Target, a redox-active protein of the C_GCAxxG_C_C family from Eubacteriales (possibly one domain of it): MKRLAYKYYCEGYGCGQCIIKAADEKYGLNLNSDLLRAAGALGNGCGYGGICTALTSAIMIFGIMFDEITAKSLRITFLEDFNGKYNNFNCCSLSAKFDCGDIIEYAADIADRLIAAELEKNHSSRL

Starting binder, a nanobody (VHH): QVQLQESGGGLVQAGGSLRLSCTASGRTDDINRMGWFRQAPGKDREFVAAINKKGDRTDNAGSVKGRFTISRDNAKNTVYLQMNSLKPEDTAVYYCAAGGPHGDNFRRGYNYWGQGTQVTVSS

In silico complex, binder last:
Amino acid sequence: MKRLAYKYYCEGYGCGQCIIKAADEKYGLNLNSDLLRAAGALGNGCGYGGICTALTSAIMIFGIMFDEITAKSLRITFLEDFNGKYNNFNCCSLSAKFDCGDIIEYAADIADRLIAAELEKNHSSRL
Amino acid sequence: QVQLQESGGGLVQAGGSLRLSCTASGRTDDINRMGWFRQAPGKDREFVAAINKKGDRTDNAGSVKGRFTISRDNAKNTVYLQMNSLKPEDTAVYYCAAGGPHGDNFRRGYNYWGQGTQVTVSS
């Protein structure tokens, strides 16, 4: 996911849209274009420098791919990992200190690892 | 406000080279990313290449990978596109683009655009 998300960021997609497009391409989700449009509207921390849209978009992908209990568990692990590196969730604070391309890549990398691990659990538990 | 001015376009034979320049002026401290886009007649504008603020990370469209190189000189507020092994399908108007840290006017990461420079590659 991280290389794909960075590519889409360079092409001019919004922070959350990069995460959605990267997940859709890697995992073959066939997502509706309405989700991409909706993520665009949430950009710039909902226009107020609030929570980074790359983070909220990754959490939405967890909810699309897994049941709500699993998605909420992945969300906790995802946010703890991200906070350990950046110590902030807000667009205005993150974008003032860091390159948003690097933030998008890191968010994509965490999300990808968590998705892959969860898919492996589901495969193994079927035995 | 940021203003972008492209230069270096022109006519060149296939297999030839051109170097495009884009100079930024105004409030350039808000610029995080710069890039090049192109638009051929009757086609949508397409991504060509981008470079980050520091200049140490770049990305190129697949169609120009290995032939085009983006670079920047931050002392001059200038971004370059070195175009080698040019093909007739590279014929387009080339636009310089720049964006703030998160596209602060609700755009998809590129807020400022130049007027464009014509590149024509003859066969």

The site on the target combines a helical stretch from Tyr6 to Glu11, the loop beginning at Gly12, a loop residue at Asn44, and the region from Cys91 to Glu105. Numbering runs sequentially along each chain rather than by an antibody scheme. Every structure and binding effect here is computed, not measured.

At the start, the binder's Arg33 in CDR1 rests on target Tyr9, and its framework Phe47 on target Cys10 and Glu11. In CDR2, Ala50 and Asp59 meet target Cys10, while Arg57 lies against target Tyr6 and forms salt bridges with Asp102 and Glu105. In CDR3, Pro101, His102 and Gly103 engage target Ser95, Cys91 and Asn44, and Tyr110 covers target Gly12 and hydrogen-bonds to the backbone of Cys10.

Mutations are always in the binder. Each mutant is made from, and compared with, the parent: the best design so far.

## Mutant 1

With tryptophan in place of Asp59, serine in place of Arg108 and histidine in place of Tyr110, predicted binding is much weaker. No reliable complex emerges. Histidine is shorter than tyrosine and may miss the hydrogen bond to target Cys10, while tryptophan could crowd that same residue, but the three mutations cannot be judged separately.

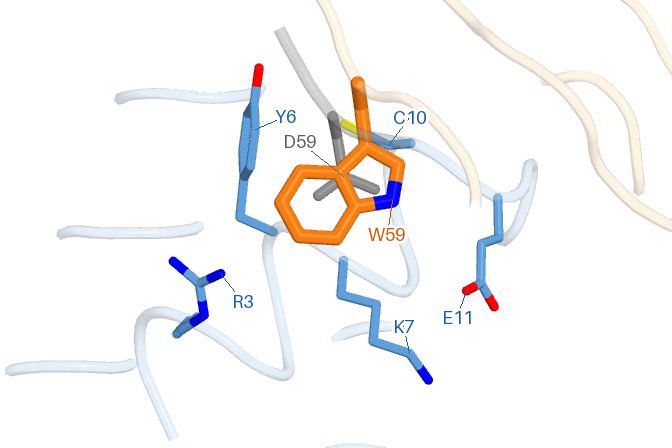
Tryptophan in place of binder Asp59 near target Lys7, Cys10 and Glu11, with the old side chain gray, the new one orange and target residues blue. The close-ups each come from a single predicted structure, whose polar contacts are dashed; the description keeps to bonds found in a majority of the models.

## Mutant 2

Lysine in place of Arg57, tyrosine in place of Gly109 and leucine in place of Tyr110 come out far behind in the prediction. The binder's placement becomes uncertain. Lysine retains the charge facing target Asp102 and Glu105 but lacks arginine's broad, flat end, and leucine has no hydroxyl to offer the backbone of target Cys10. Any of the three changes could contribute.

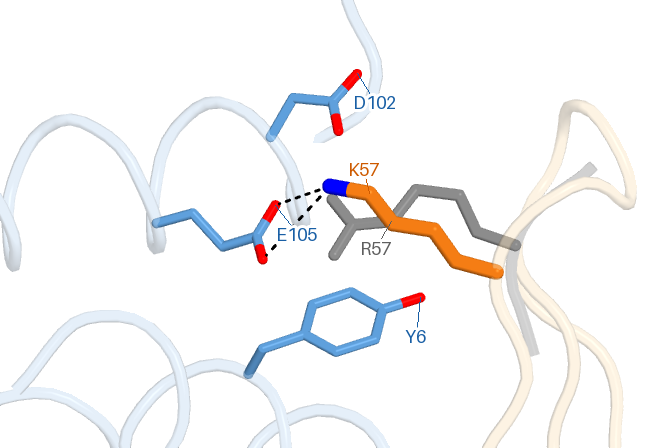
Lysine in place of binder Arg57, with target Tyr6, Asp102 and Glu105.

## Mutant 3

Arginine in place of Gly109, in CDR3, has a negative predicted effect. Glycine only grazes target Gly12, whereas arginine lies against both Gly12 and Tyr9. The added contact does not explain the loss; perhaps the loop needs glycine's flexibility, or the charge is poorly accommodated.

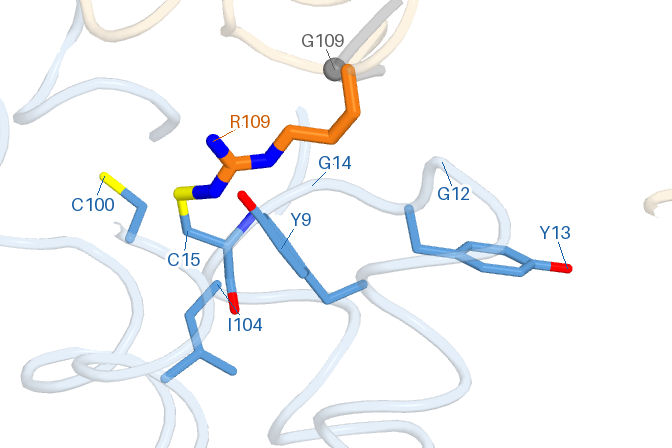
Arginine in place of binder Gly109, with target Tyr9 and the Gly12 to Cys15 loop.

## Mutant 4

Phenylalanine in place of Gly99 makes the modelled interaction much weaker. This CDR3 glycine has no lasting contact with the target, and the mutant has no dependable bound structure to inspect. Possibly the ring cannot be accommodated among this parent's side chains.

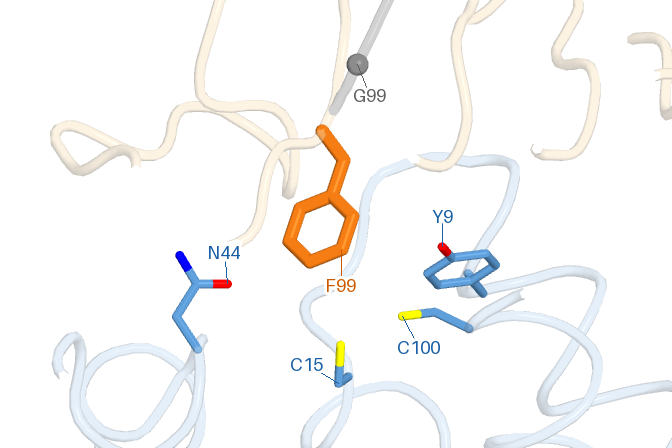
Phenylalanine in place of binder Gly99, with target Tyr9, Cys15, Asn44 and Cys100.

## Mutant 5

Isoleucine in place of Arg33 and alanine in place of Pro101 leave predicted binding about the same. Isoleucine keeps the contact with target Tyr9 and adds Cys10, and alanine meets target Ser95 as proline does. Neither the charge at 33 nor the ring at 101 seems essential, although opposing effects could cancel. The parent stays.

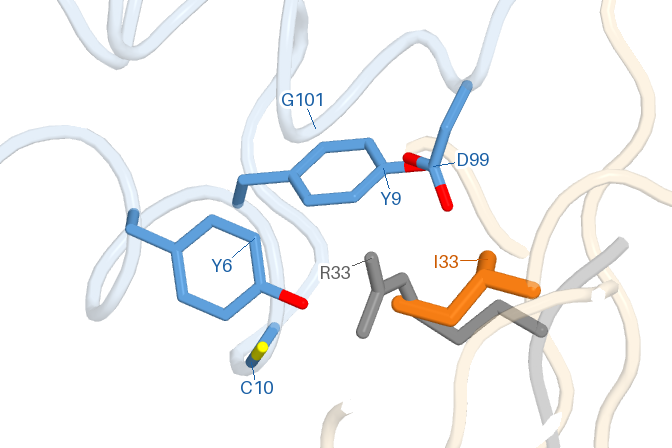
Isoleucine in place of binder Arg33, with target Tyr6, Tyr9 and Cys10.

## Mutant 6

For methionine in place of Arg57, the predicted effect is strongly negative. The complex is no longer well defined. Methionine is long enough that it might still lie along target Tyr6, but it cannot form salt bridges with Asp102 and Glu105. As a single mutation, this is direct evidence that the arginine matters, probably through its charged end.

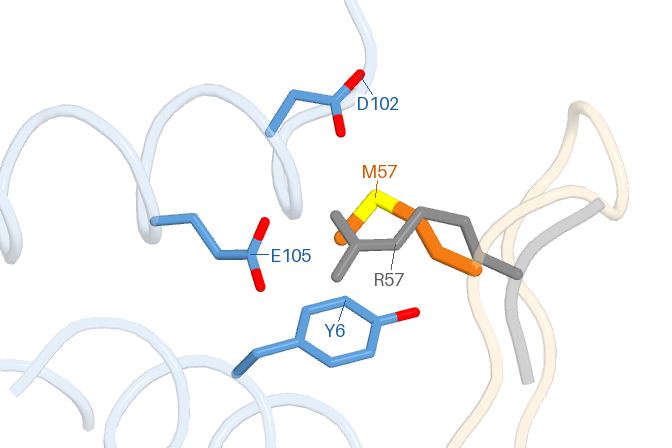
Methionine in place of binder Arg57, with target Tyr6, Asp102 and Glu105.

## Mutant 7

Glycine in place of Asn32, with proline in place of both Arg33 and Arg107, comes out far behind in the prediction. No trustworthy binding arrangement appears. In the parent, Arg33 rests on target Tyr9, Asn32 skims Tyr9, Asp99 and Cys100, and Arg107 has no persistent contact. Glycine loosens a backbone and proline restricts it, so altered loop shapes are a plausible cause.

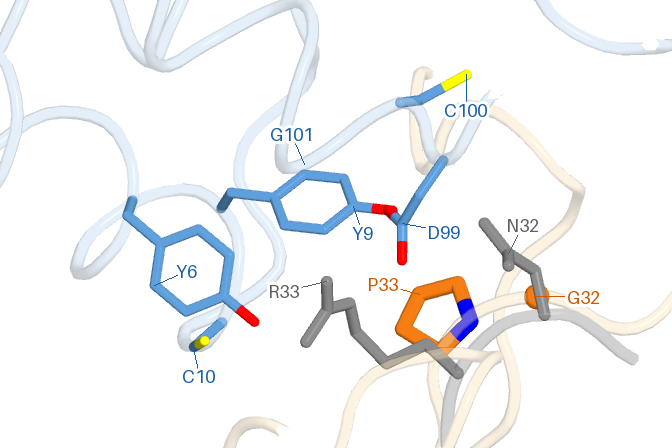
Proline in place of binder Arg33 and glycine in place of Asn32, with target Tyr9, Asp99 and Cys100.

## Mutant 8

Predicted binding is weaker with phenylalanine in place of Asn52 and glutamine in place of both Phe106 and Arg108. The new CDR2 ring sits on target Tyr9 and Cys10, where asparagine only brushes Tyr6 and Asp99. The glutamines lose faint contacts with target Asn44 and Tyr13.

The binder also shifts: its Arg33 and Pro101 gain hydrogen bonds to target Tyr9, but Ala50 leaves target Cys10. The new contacts may come at the price of a poorer overall fit.

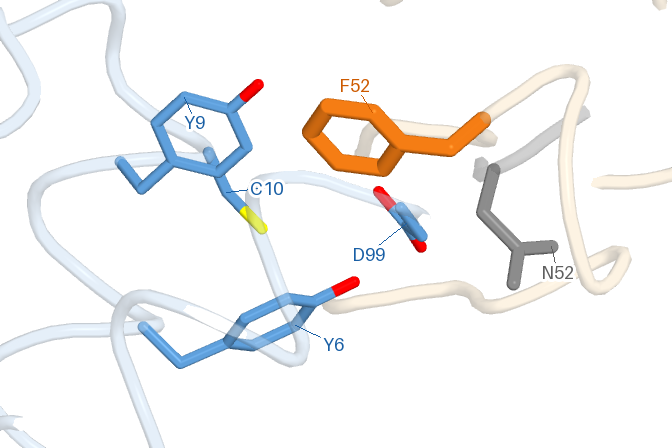
Phenylalanine in place of binder Asn52, with target Tyr6, Tyr9, Cys10 and Asp99.

## Mutant 9

The modelled interaction gets much weaker with proline in place of Asn52 and leucine in place of Arg57. The binder finds no clear position. Leucine, like methionine, cannot pair with target Asp102 and Glu105, which could be enough, though proline may also distort CDR2.

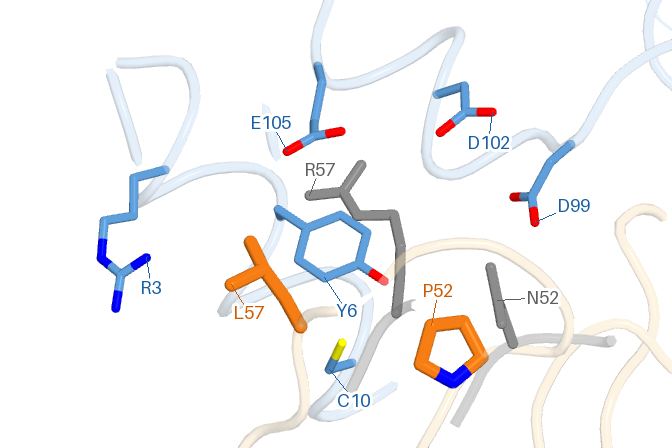
Leucine in place of binder Arg57 and proline in place of Asn52, with target Tyr6, Asp102 and Glu105.

## Mutant 10

Glutamine in place of Asp59, aspartate in place of Pro101 and glycine in place of Tyr110 have a large negative predicted effect. The bound structure is left unresolved. Glycine removes the side chain that engages target Cys10 and Gly12, and aspartate puts a charge where proline meets target Ser95. Their shares, and that of glutamine, are unknown.

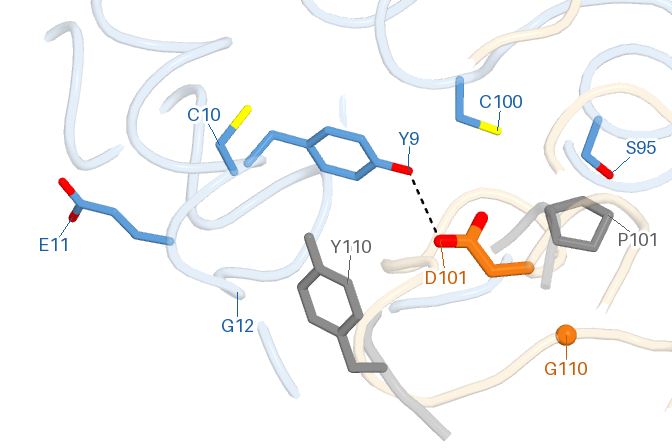
Aspartate in place of binder Pro101 and glycine in place of Tyr110, with target Cys10, Gly12 and Ser95.

## Mutant 11

Glutamine in place of Asn32, leucine in place of Arg33 and arginine in place of Lys53 come out ahead in the prediction. Glutamine, one carbon longer than asparagine, turns a glancing approach into hydrogen bonds with the backbone of target Ser95 and Cys100, and also lies against Cys100. Leucine covers target Tyr9 and Cys10. In CDR2, Arg53 just reaches target Ser95, Phe98 and Asp99, where lysine has no regular contact.

Glutamine's reach is an attractive explanation, but no mutant isolates it. All three mutations pass into the new parent.

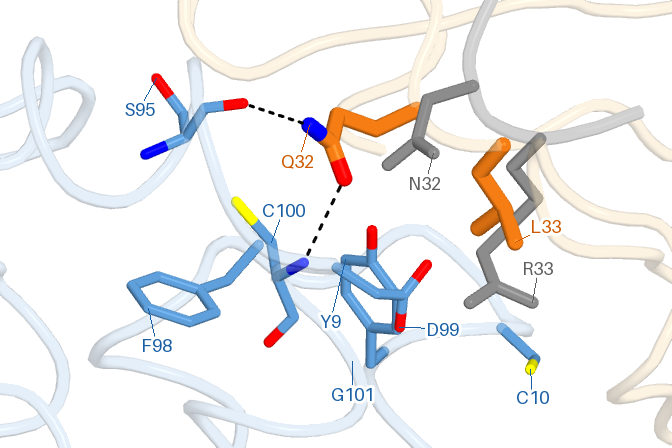
Glutamine in place of binder Asn32 and leucine in place of Arg33, with target Tyr9, Cys10, Ser95 and Cys100.

## Mutant 12

With lysine in place of Arg108, the predicted effect is roughly neutral. In this parent the arginine rests on target Gly12, which lysine only skims. That contact appears to be worth little, and the parent is retained.

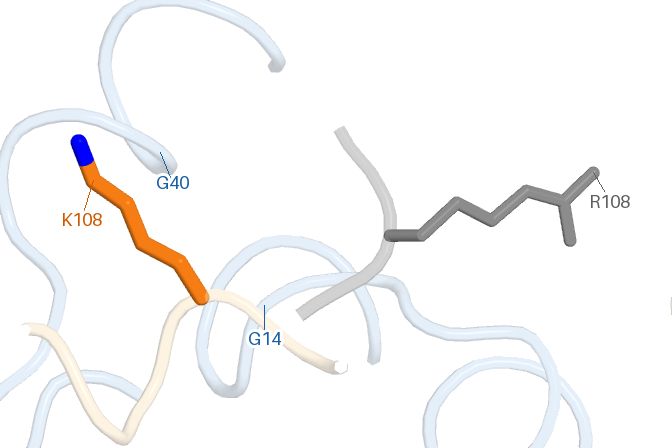
Lysine in place of binder Arg108, with target Gly14 and Gly40 and the old binder laid onto the new pose.

## Mutant 13

Lysine in place of Gln32 and valine in place of Arg57 make predicted binding much weaker. No credible complex forms in the model. Valine cannot make salt bridges to target Asp102 and Glu105, and lysine lacks the amide that bonds to the backbone of target Ser95 and Cys100. Since losing Arg57 alone is costly in mutant 6, this says little about position 32.

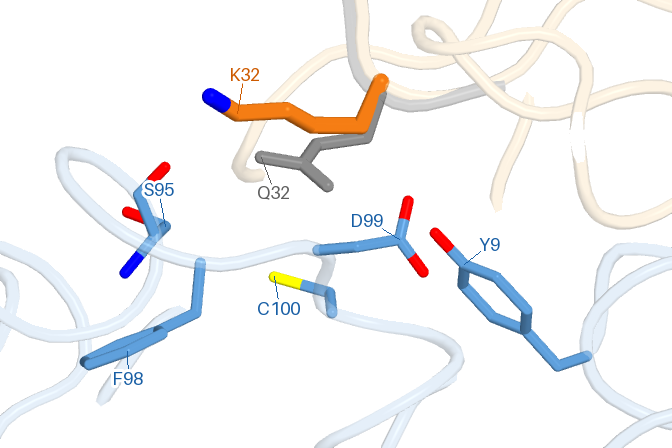
Lysine in place of binder Gln32, with target Ser95, Phe98 and Cys100 and the mutant laid onto the earlier design's pose.

## Mutant 14

A mutant with methionine in place of both Leu33 and Tyr110, and tyrosine in place of Arg57, falls far behind in the prediction. Its orientation on the target is unclear. Tyrosine at 57 offers a ring to target Tyr6 but no charge for the acidic pair, and methionine at 110 gives up the hydroxyl facing target Cys10. These likely losses obscure any effect at position 33.

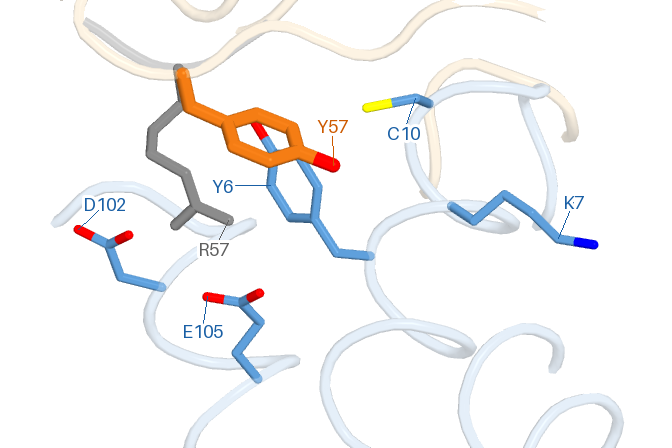
Tyrosine in place of binder Arg57, with target Tyr6, Asp102 and Glu105 and the mutant laid onto the earlier design's pose.

## Mutant 15

Leucine in place of Arg108 leaves the modelled interaction essentially unchanged. The contact with target Gly12 disappears, and leucine finds no lasting substitute. Together with the lysine result, this suggests that position 108 needs neither its charge nor that contact. The parent stays.

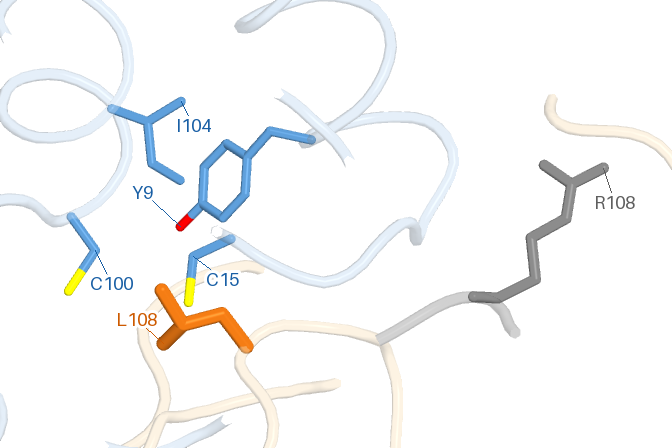
Leucine in place of binder Arg108, with target Tyr9, Cys15 and Ile104 and the old binder laid onto the new pose.

## Mutant 16

With tyrosine in place of Asp59 and glycine in place of Arg108, predicted binding is stronger. Tyrosine keeps the contact with target Cys10 and extends to Lys7, whose long aliphatic chain suits an aromatic neighbor. Glycine lightly touches target Gly12, Gly14 and Gln17, and binder Arg53 gains a hydrogen bond to the backbone of target Ser95.

Position 108's tolerance points toward the tyrosine, but glycine could also help by relaxing CDR3. Both mutations are carried forward.

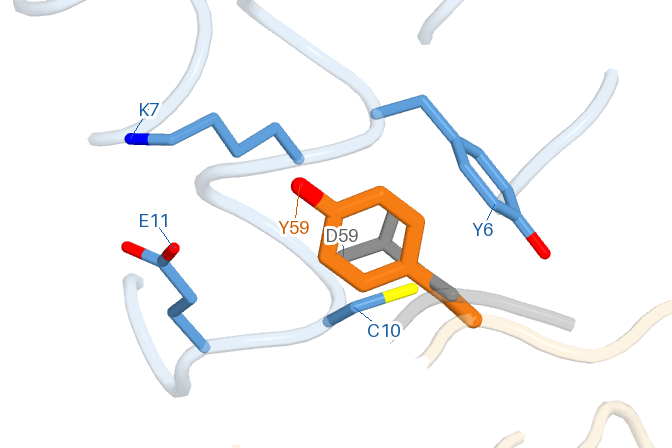
Tyrosine in place of binder Asp59, with target Tyr6, Lys7, Cys10 and Glu11.

## Mutant 17

Phenylalanine in place of Gly99, now on the current parent, has a positive predicted effect. Where glycine makes no sustained contact, the ring settles against target Tyr9 and Cys15, a good match for a nonpolar aromatic side chain. The mutation is kept.

The same change comes out far behind in mutant 4, so its value depends on context. The parents differ at 32, 33, 53, 59 and 108. The smaller residues at 33 and 108 may make room, but that is an inference.

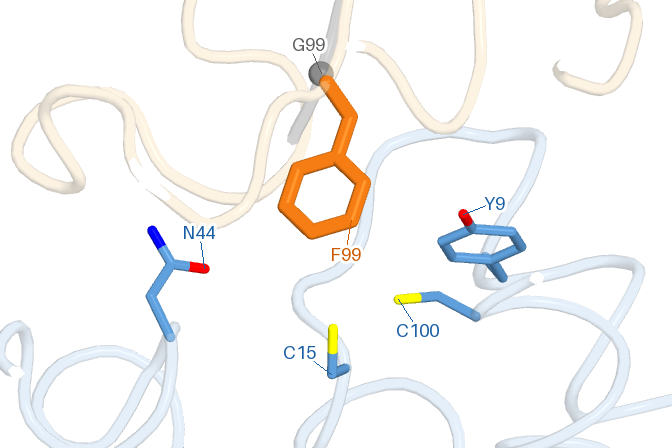
Phenylalanine in place of binder Gly99, with target Tyr9, Cys15, Asn44 and Cys100.

## The resulting design

Mutant 17 is the best design overall, far ahead of the start in the prediction and with a confidently modelled interface. It carries Gln32, Leu33, Arg53, Tyr59, Phe99 and Gly108.

Its sequence: QVQLQESGGGLVQAGGSLRLSCTASGRTDDIQLMGWFRQAPGKDREFVAAINRKGDRTYNAGSVKGRFTISRDNAKNTVYLQMNSLKPEDTAVYYCAAFGPHGDNFRGGYNYWGQGTQVTVSS

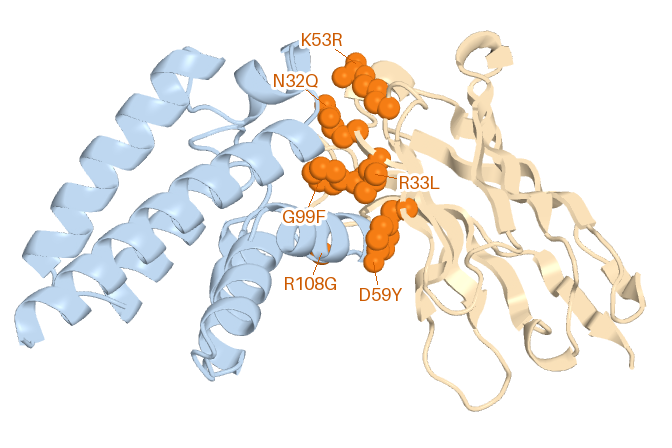
The whole final complex, target pale blue and binder pale orange, with side chains that differ from the start as orange spheres.

## What this target wants

The predictions favor arginine at binder position 57, lying against target Tyr6 and paired with Glu105; the bridge to Asp102 is absent from the final model. They also favor keeping binder Tyr110, bonded to the backbone of target Cys10, although it is never mutated alone.

Around target Tyr9 and Cys10, they favor nonpolar and aromatic cover from the binder's Leu33, Phe47, Ala50 and Tyr59, with Phe99 added only in a compatible background. The exposed target backbone at Ser95, Phe98 and Cys100 suits long hydrogen-bond donors, here binder Gln32 and Arg53. Binder Pro101 and His102 complete the interface at target Asn44, Ser95 and Cys92, while position 108 tolerates varied side chains.

The predictions argue against replacing binder Arg57, putting arginine at 109 and, less certainly, removing Tyr110 or introducing prolines into the loops. They favor judging each mutation in its own background, since added contact alone does not ensure stronger predicted binding.